# Exploring a minibinder against a Rikenellaceae sigma24 homolog

A tryptophan, with the largest side chain a protein can offer, sits beside a phenylalanine in a helix near the target's C-terminus. The target is a Rikenellaceae homolog of sigma24, a specialized sigma subunit of RNA polymerase, and the binder is a helical protein of 63 residues. All structures here are modelled, and every verdict on binding is a prediction drawn from them, not a measurement.

Target: MNTFESLFVNYQPRLVTYADSIVKDHSIALDMVQDTFFTFWKKYSGQDEKSSARLLFAMTRNRCINYLKRERLLNYVDLSFLDSIQKTEKLFGLDFYYDAPDSPLIRKEVENQVEKVLSLLPDRCREVFVMSRFKGMKNREIAEMLGISQTAVEKHIRRALASFTEEAKEQNSPAFSWFVLSLLIGCS

Starting binder: MTIEEFVDILFEEVKENYPPEEQEMYFTLIEEFYKLHLYITGFVLRKFGGDDDDEDALEKLLN

Modelled complex:
Amino acid sequence: MNTFESLFVNYQPRLVTYADSIVKDHSIALDMVQDTFFTFWKKYSGQDEKSSARLLFAMTRNRCINYLKRERLLNYVDLSFLDSIQKTEKLFGLDFYYDAPDSPLIRKEVENQVEKVLSLLPDRCREVFVMSRFKGMKNREIAEMLGISQTAVEKHIRRALASFTEEAKEQNSPAFSWFVLSLLIGCS
Amino acid sequence: MTIEEFVDILFEEVKENYPPEEQEMYFTLIEEFYKLHLYITGFVLRKFGGDDDDEDALEKLLN
Repeated sequence: MNTFESLFVNYQPRLVTYADSIVKDHSIALDMVQDTFFTFWKKYSGQDEKSSARLLFAMTRNRCINYLKRERLLNYVDLSFLDSIQKTEKLFGLDFYYDAPDSPLIRKEVENQVEKVLSLLPDRCREVFVMSRFKGMKNREIAEMLGISQTAVEKHIRRALASFTEEAKEQNSPAFSWFVLSLLIGCS
Repeated sequence: MTIEEFVDILFEEVKENYPPEEQEMYFTLIEEFYKLHLYITGFVLRKFGGDDDDEDALEKLLN
């Protein structure tokens, strides 16, 4: 039995059970695992068994998460940002649960990252964004208070969100990435 | 949407998408994320929020 056949026999049932636990649909789980093995065979064969198993589980999980994002994950999230949200999958998966997001070290790390992004924004952009996301003001209220159009408010918010998203991509910090997700959704 | 509404969405996603034996771990992580969000909101309002709205925002955080 060649190495790929051995991996398939040993891991296919386990990967299907794992995928089914995520997508809650056996037919979809089979599809995710089948696609994972096809991609693995084309691109990643030749590694030892332990490395191959880790990669197969990671690839399966990523496909399942991407499926959920497209179908039902969050109605408010722009689908073009879902690839950047994959960096936060560690927050939702195994890597994040060993350190609480509310730990003093994580609080300080996220605080520094948020301060960095906000400090680099133009003054009006920062002012609008704080009103929107941290004071909970609606765009019309912000526009009236500052004497600008609602379209200008929207542009400022988009600029600030883009800056947070770029920082999240650079830092690879799960807690920060989840915080940025809440900003993208419009939590206030 | 409030952070509380977002947290409720995350709880429902966990209920729908994860086996029961894993759900409590994810509920705990979501609750700790909520606390982190409150902490960061307080920091931002103190440093960047200006004087005229600070009392209302701090009251929300304390409640």

Each variant makes one change to the running best, initially the starting binder.

## I40L

Ile40, in the binder's second helix, nestles against the target's Val110, Glu111, Val114 and Phe179. With leucine, predicted affinity holds steady, so the change is dropped. The pose shifts and Leu40 loses Val114 but keeps the rest, suggesting that either hydrophobic shape serves.

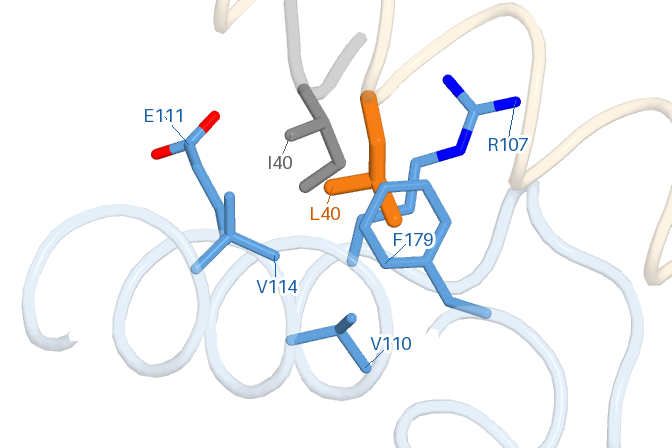
I40L near target Val110, Val114 and Phe179, with the old side chain gray, the new one orange and target residues blue. The close-ups each come from a single predicted structure, whose polar contacts are dashed; the text goes by what most predictions agree on, which may be fewer bonds.

## K47H

The binder's Lys47 forms a salt bridge with target Glu115. The histidine variant ranks about the same and is set aside. His47 has no lasting target contact, but binder Asp54 gains a salt bridge to target Lys135, which may compensate.

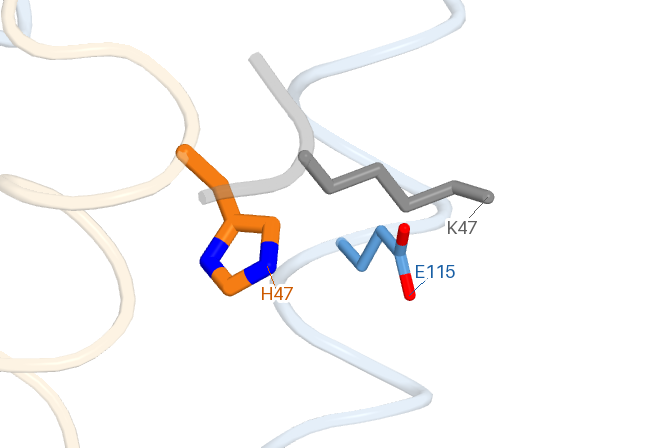
K47H beside target Glu115.

## D53A

Asp53, in the binder's third helix, has no steady partner on the target. Alanine leaves the ranking much as it was and is not kept. It too stays unengaged, while gains and losses elsewhere in the shifted pose appear to cancel.

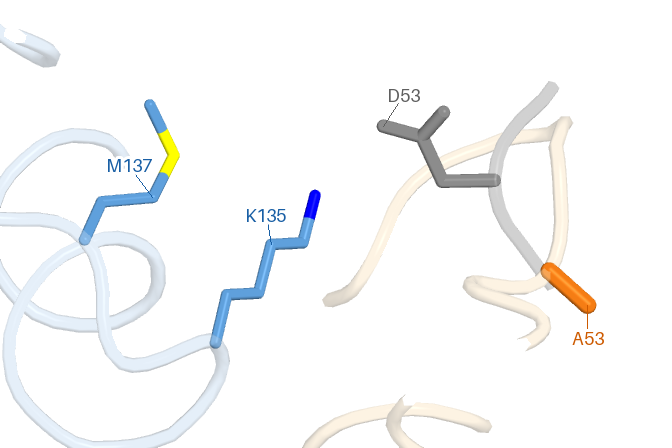
D53A with target Lys135 and Met137.

## Y26H

Tyr26 lies in the binder's second helix without consistently touching the target. Predicted affinity is similar with histidine, and the running best stands. His26 finds no partner either, which probably explains the indifference.

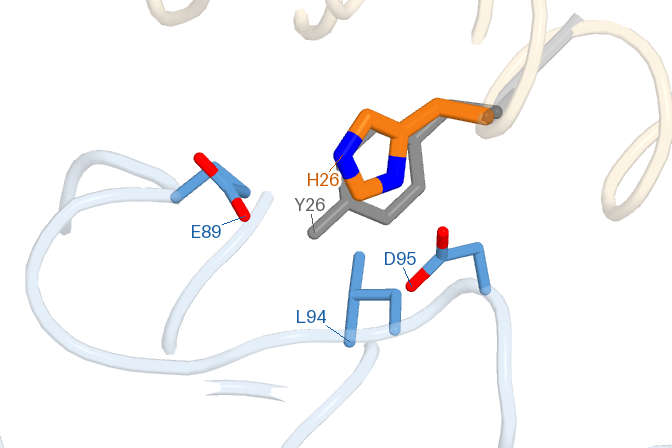
Y26H with target Glu89, Leu94 and Asp95, the old binder overlaid on the new pose.

## H37T

The binder's His37 rests against target Phe179. Threonine ranks about level and is not adopted. Thr37 still reaches Phe179, so this contact seems not to require a ring.

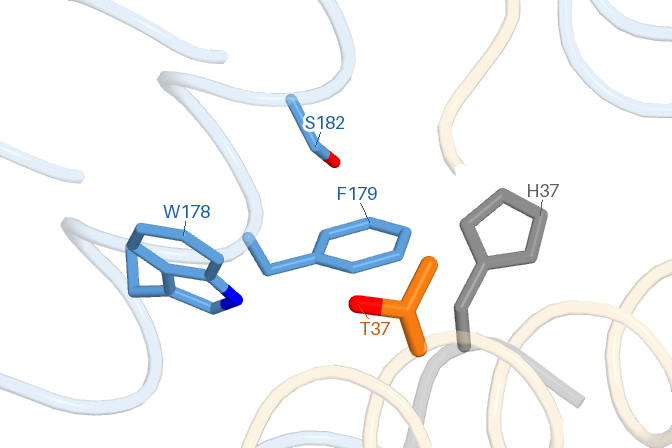
H37T near target Trp178, Phe179 and Ser182.

## E16W

Glu16, in the binder's first helix, makes no stable target contact in the running best. The tryptophan variant is expected to bind about as well, and glutamate stays. Trp16 also goes unpartnered, so its large surface presumably has nothing to bury itself against.

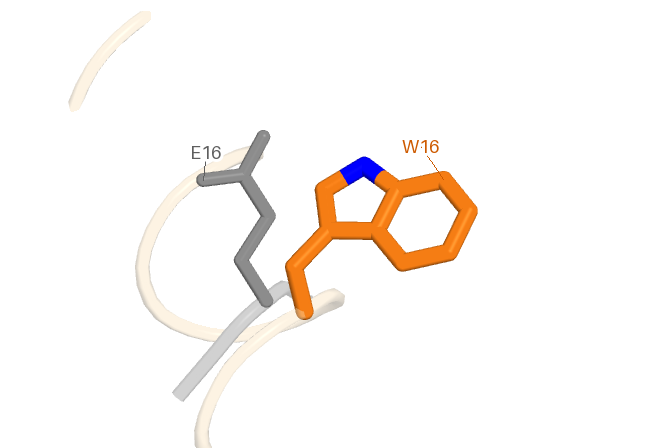
E16W, the old binder overlaid on the new pose, with no target residue near enough to draw.

## T2S

Thr2, in the binder's opening loop, has no regular contact with the target. Serine makes no appreciable difference to the ranking and is left behind. Ser2 grazes target Cys187 and Ser188, probably too lightly to matter.

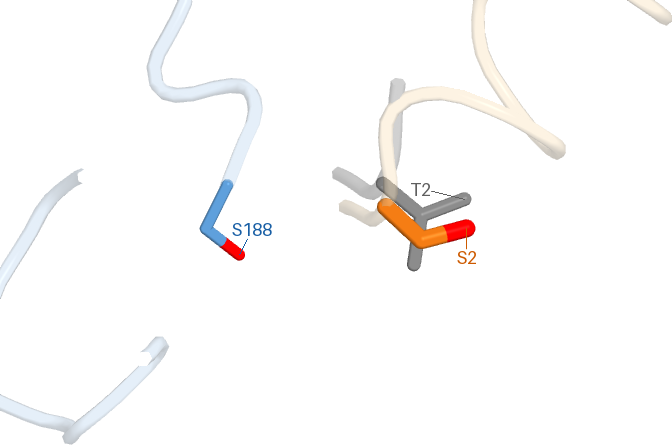
T2S beside target Ser188.

## F6N

Phe6, in the binder's first helix, lies against target Leu181 and Ile185. Predicted affinity falls with asparagine, so the change is rejected. Asn6 keeps Ile185 but loses Leu181. A small polar amide is likely a poor cover for these hydrophobic side chains.

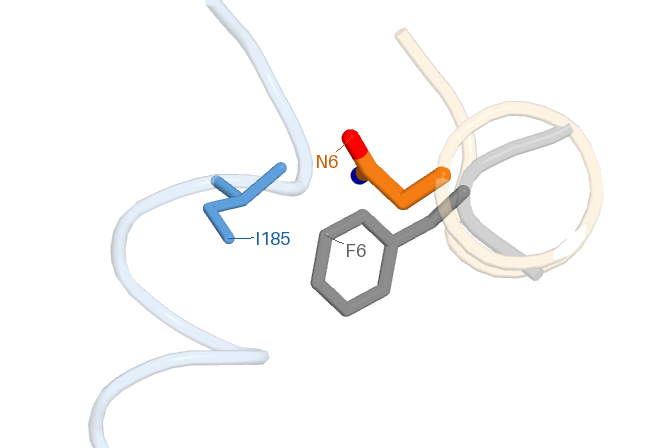
F6N beside target Ile185, the old binder overlaid on the new pose.

## F6L

Leucine now replaces the same binder Phe6, the partner of target Leu181 and Ile185. This variant ranks alongside the running best, which stays. In a shifted pose, Leu6 meets target Cys187 instead. Taken with the asparagine result, this suggests that hydrophobic character matters more here than aromaticity.

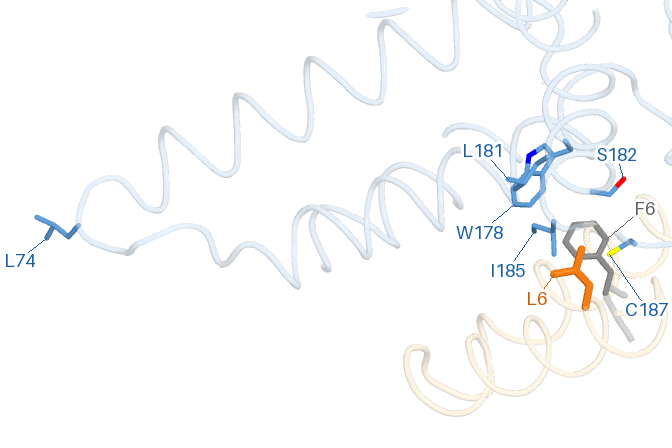
F6L among target Leu181, Ile185 and Cys187.

## F43L

Phe43, in the binder's second helix, leans on target Glu111 and Glu115. The leucine variant ranks lower and is discarded. Leu43 touches the same residues, so its partners alone do not explain the drop. A broad ring may cover the glutamates' carbon stems better, though binder Leu36 also loses target Pro101 as the pose moves.

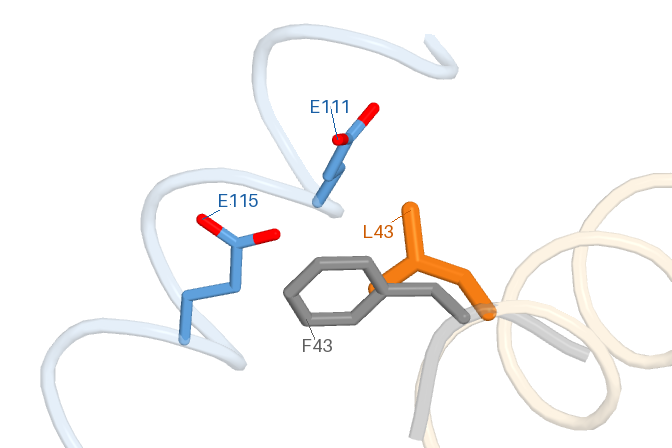
F43L with target Glu111 and Glu115, the old binder overlaid on the new pose.

## M25I

The binder's Met25 contacts target Tyr97. Isoleucine leaves predicted affinity essentially unchanged and is not retained. Ile25 loses the contact while binder Ile3 picks up target Cys187, so the loss may be either minor or offset.

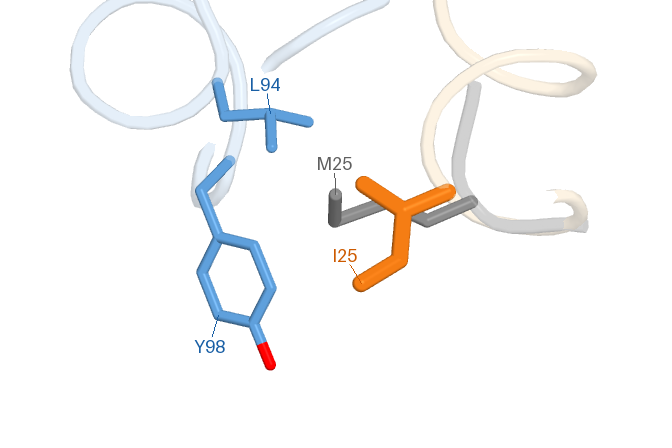
M25I with target Leu94 and Tyr98, the old binder overlaid on the new pose.

## M1N

Met1, at the binder's tip, sits against target Ile185. With asparagine the design ranks much the same, and methionine remains. Asn1 only brushes target Gly186, Cys187 and Ser188. New contacts from binder Leu29 to target Phe92 and binder Phe33 to target Ala175 may make up the difference.

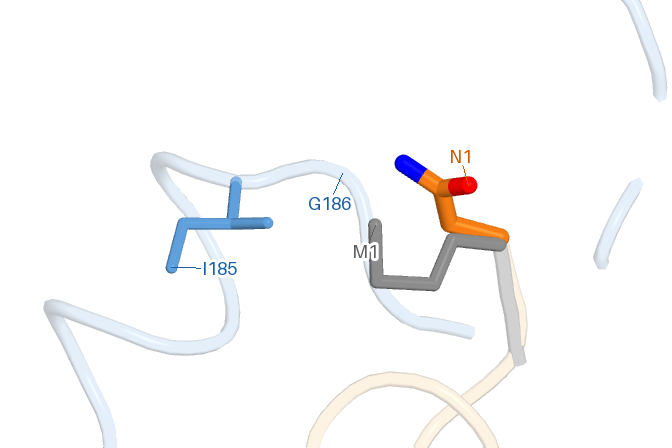
M1N near target Ile185 and Gly186, the old binder overlaid on the new pose.

## D53N

The binder's unengaged Asp53 becomes asparagine, similar in shape but uncharged. Predicted affinity stays level, and the change is dropped. Like alanine, Asn53 forms no steady contact, suggesting that this charge contributes little.

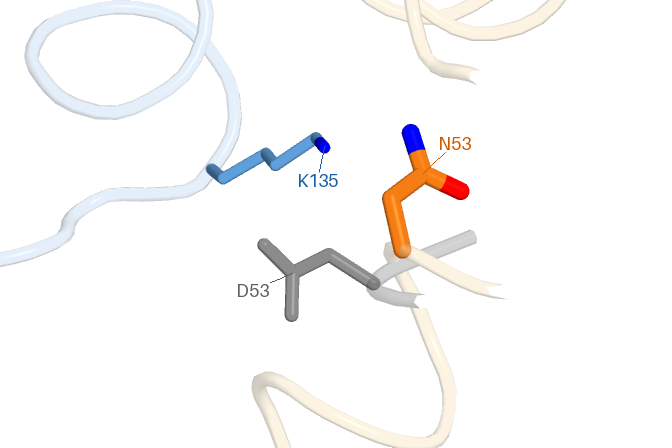
D53N near target Lys135, the old binder overlaid on the new pose.

## K35Y

The binder's Lys35 lies against target Asp102. The tyrosine variant is expected to be neither stronger nor weaker, so lysine stays. Tyr35 skims target Asp102 and Arg107, and binder Ile3 gains contact with target Cys187 and a backbone hydrogen bond to Ser188. These apparently bring no net benefit.

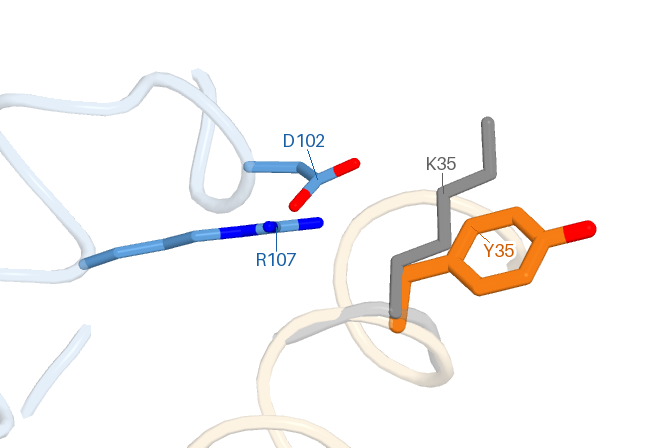
K35Y with target Asp102 and Arg107, the old binder overlaid on the new pose.

## N17M

Asn17, in the binder's first helix, has no persistent target partner. Methionine ranks about equally and is passed over. Met17 does lie against target Arg54, with a backbone hydrogen bond to it. However, the shifted pose brings binder Glu32 close to target Asp102, and their like charges may cancel the gain.

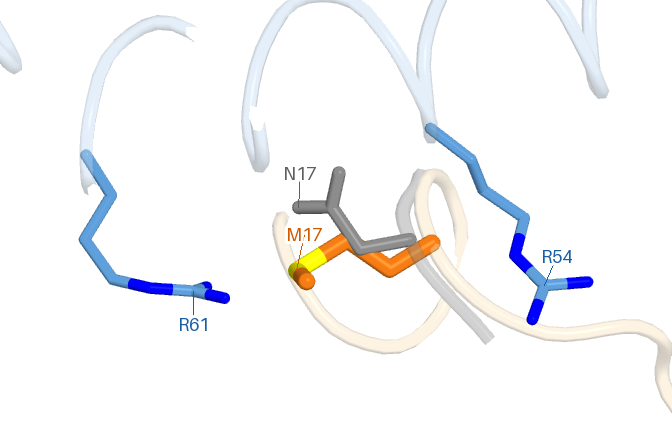
N17M with target Arg54 and Arg61, the old binder overlaid on the new pose.

## I40R

Arginine replaces binder Ile40 amid the target's Val110, Glu111, Val114 and Phe179. Predicted affinity falls sharply, and the change is rejected. The variant cannot be placed reliably on the target, so its contacts are unknown. Since leucine is tolerated, the likely problem is a long, charged side chain in a mostly hydrophobic patch.

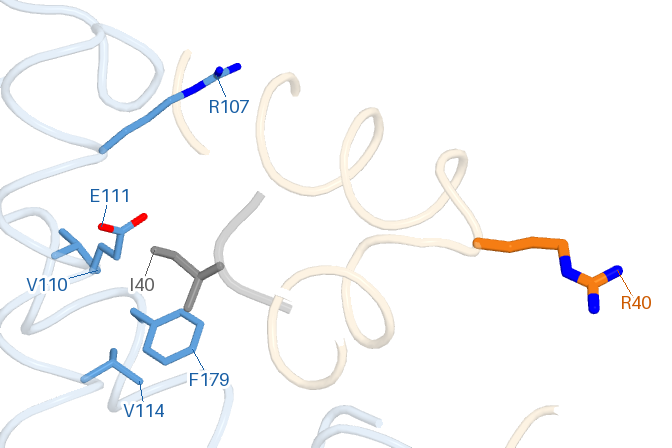
I40R overlaid on the earlier design's pose, near target Val110, Val114 and Phe179.

## F33L

Phe33, in the binder's second helix, presses against target Trp178 and Ser182. The leucine variant ranks higher and becomes the running best. Leu33 keeps Trp178 and trades Ser182 for target Pro101, which binder Leu36 releases. Binder Phe6 now reaches Trp178 too, and binder Ile3 meets target Cys187. The smaller side chain may let both helices settle around the tryptophan.

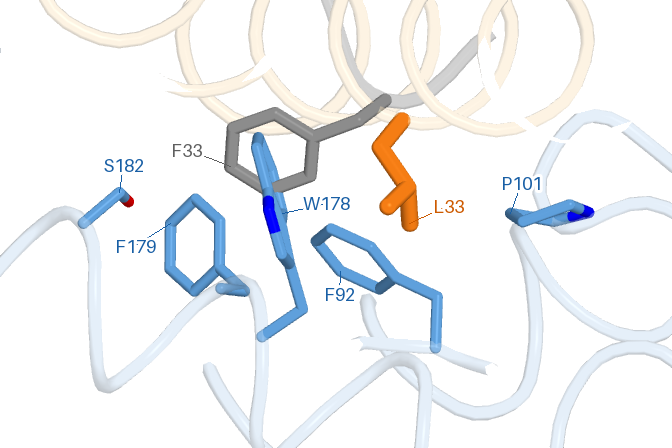
F33L among target Pro101, Trp178 and Ser182.

## E32Q

In the design carrying F33L, binder Glu32 contacts target Ala100, Pro101 and Asp102. Predicted affinity rises with glutamine, and this change is carried forward too. Gln32 makes only glancing contact with target Tyr98, Ala100 and Ser103.

As the pose shifts, binder Thr2 hydrogen-bonds to target Asn66 and touches Lys69, and binder Glu4 meets target Asn62, while binder Phe6 leaves target Leu181 and Ser182. Removing a negative charge near Asp102 plausibly relieves repulsion, though the distant new contacts may also contribute.

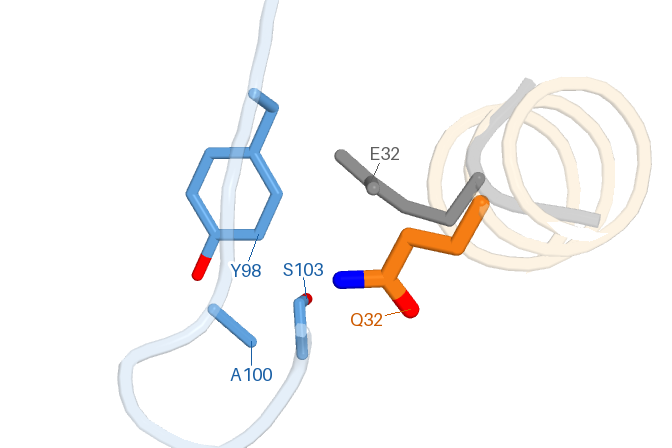
E32Q with target Tyr98, Ala100 and Ser103, the old binder overlaid on the new pose.

## F33L and E32Q together

The overall best design carries F33L and E32Q. It ranks far better than the start, and its interface is modelled with confidence.

Final binder: MTIEEFVDILFEEVKENYPPEEQEMYFTLIEQLYKLHLYITGFVLRKFGGDDDDEDALEKLLN

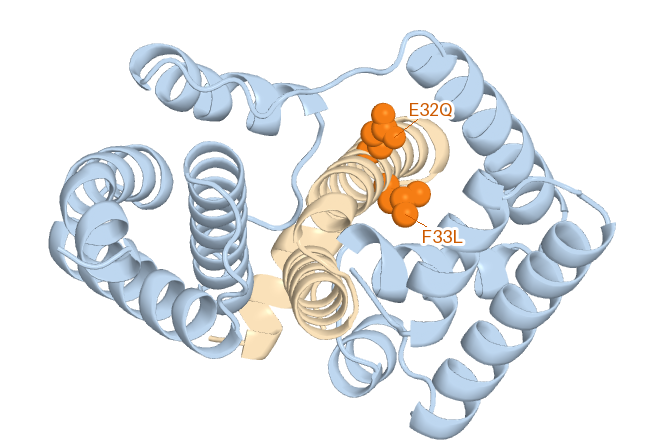
The final complex, with the target pale blue, the binder pale orange and the changed side chains as orange spheres.

## What this target wants

The predictions favor a hydrophobic face along the binder's second helix. Position 40 suits isoleucine or leucine against target Val110 and Phe179, and position 43 prefers phenylalanine to leucine over target Glu111 and Glu115. Position 33 has the opposite preference, favoring leucine beside target Trp178, while position 32 does better with neutral glutamine than with glutamate. Binder Leu36, Tyr39, Val44, Leu45 and Phe48 extend this face, though no variant tests them.

In the first helix, position 6 favors a hydrophobic side chain near the target's C-terminal end. The final model also pairs binder Glu4, Glu5 and Asp8 with target Lys69, Arg70 and Arg63, respectively, although the value of these salt bridges is untested.

The predictions argue against arginine at binder position 40 above all, and against asparagine at 6 or leucine at 43. They show no gain from the changes tried at positions that lacked a steady target contact.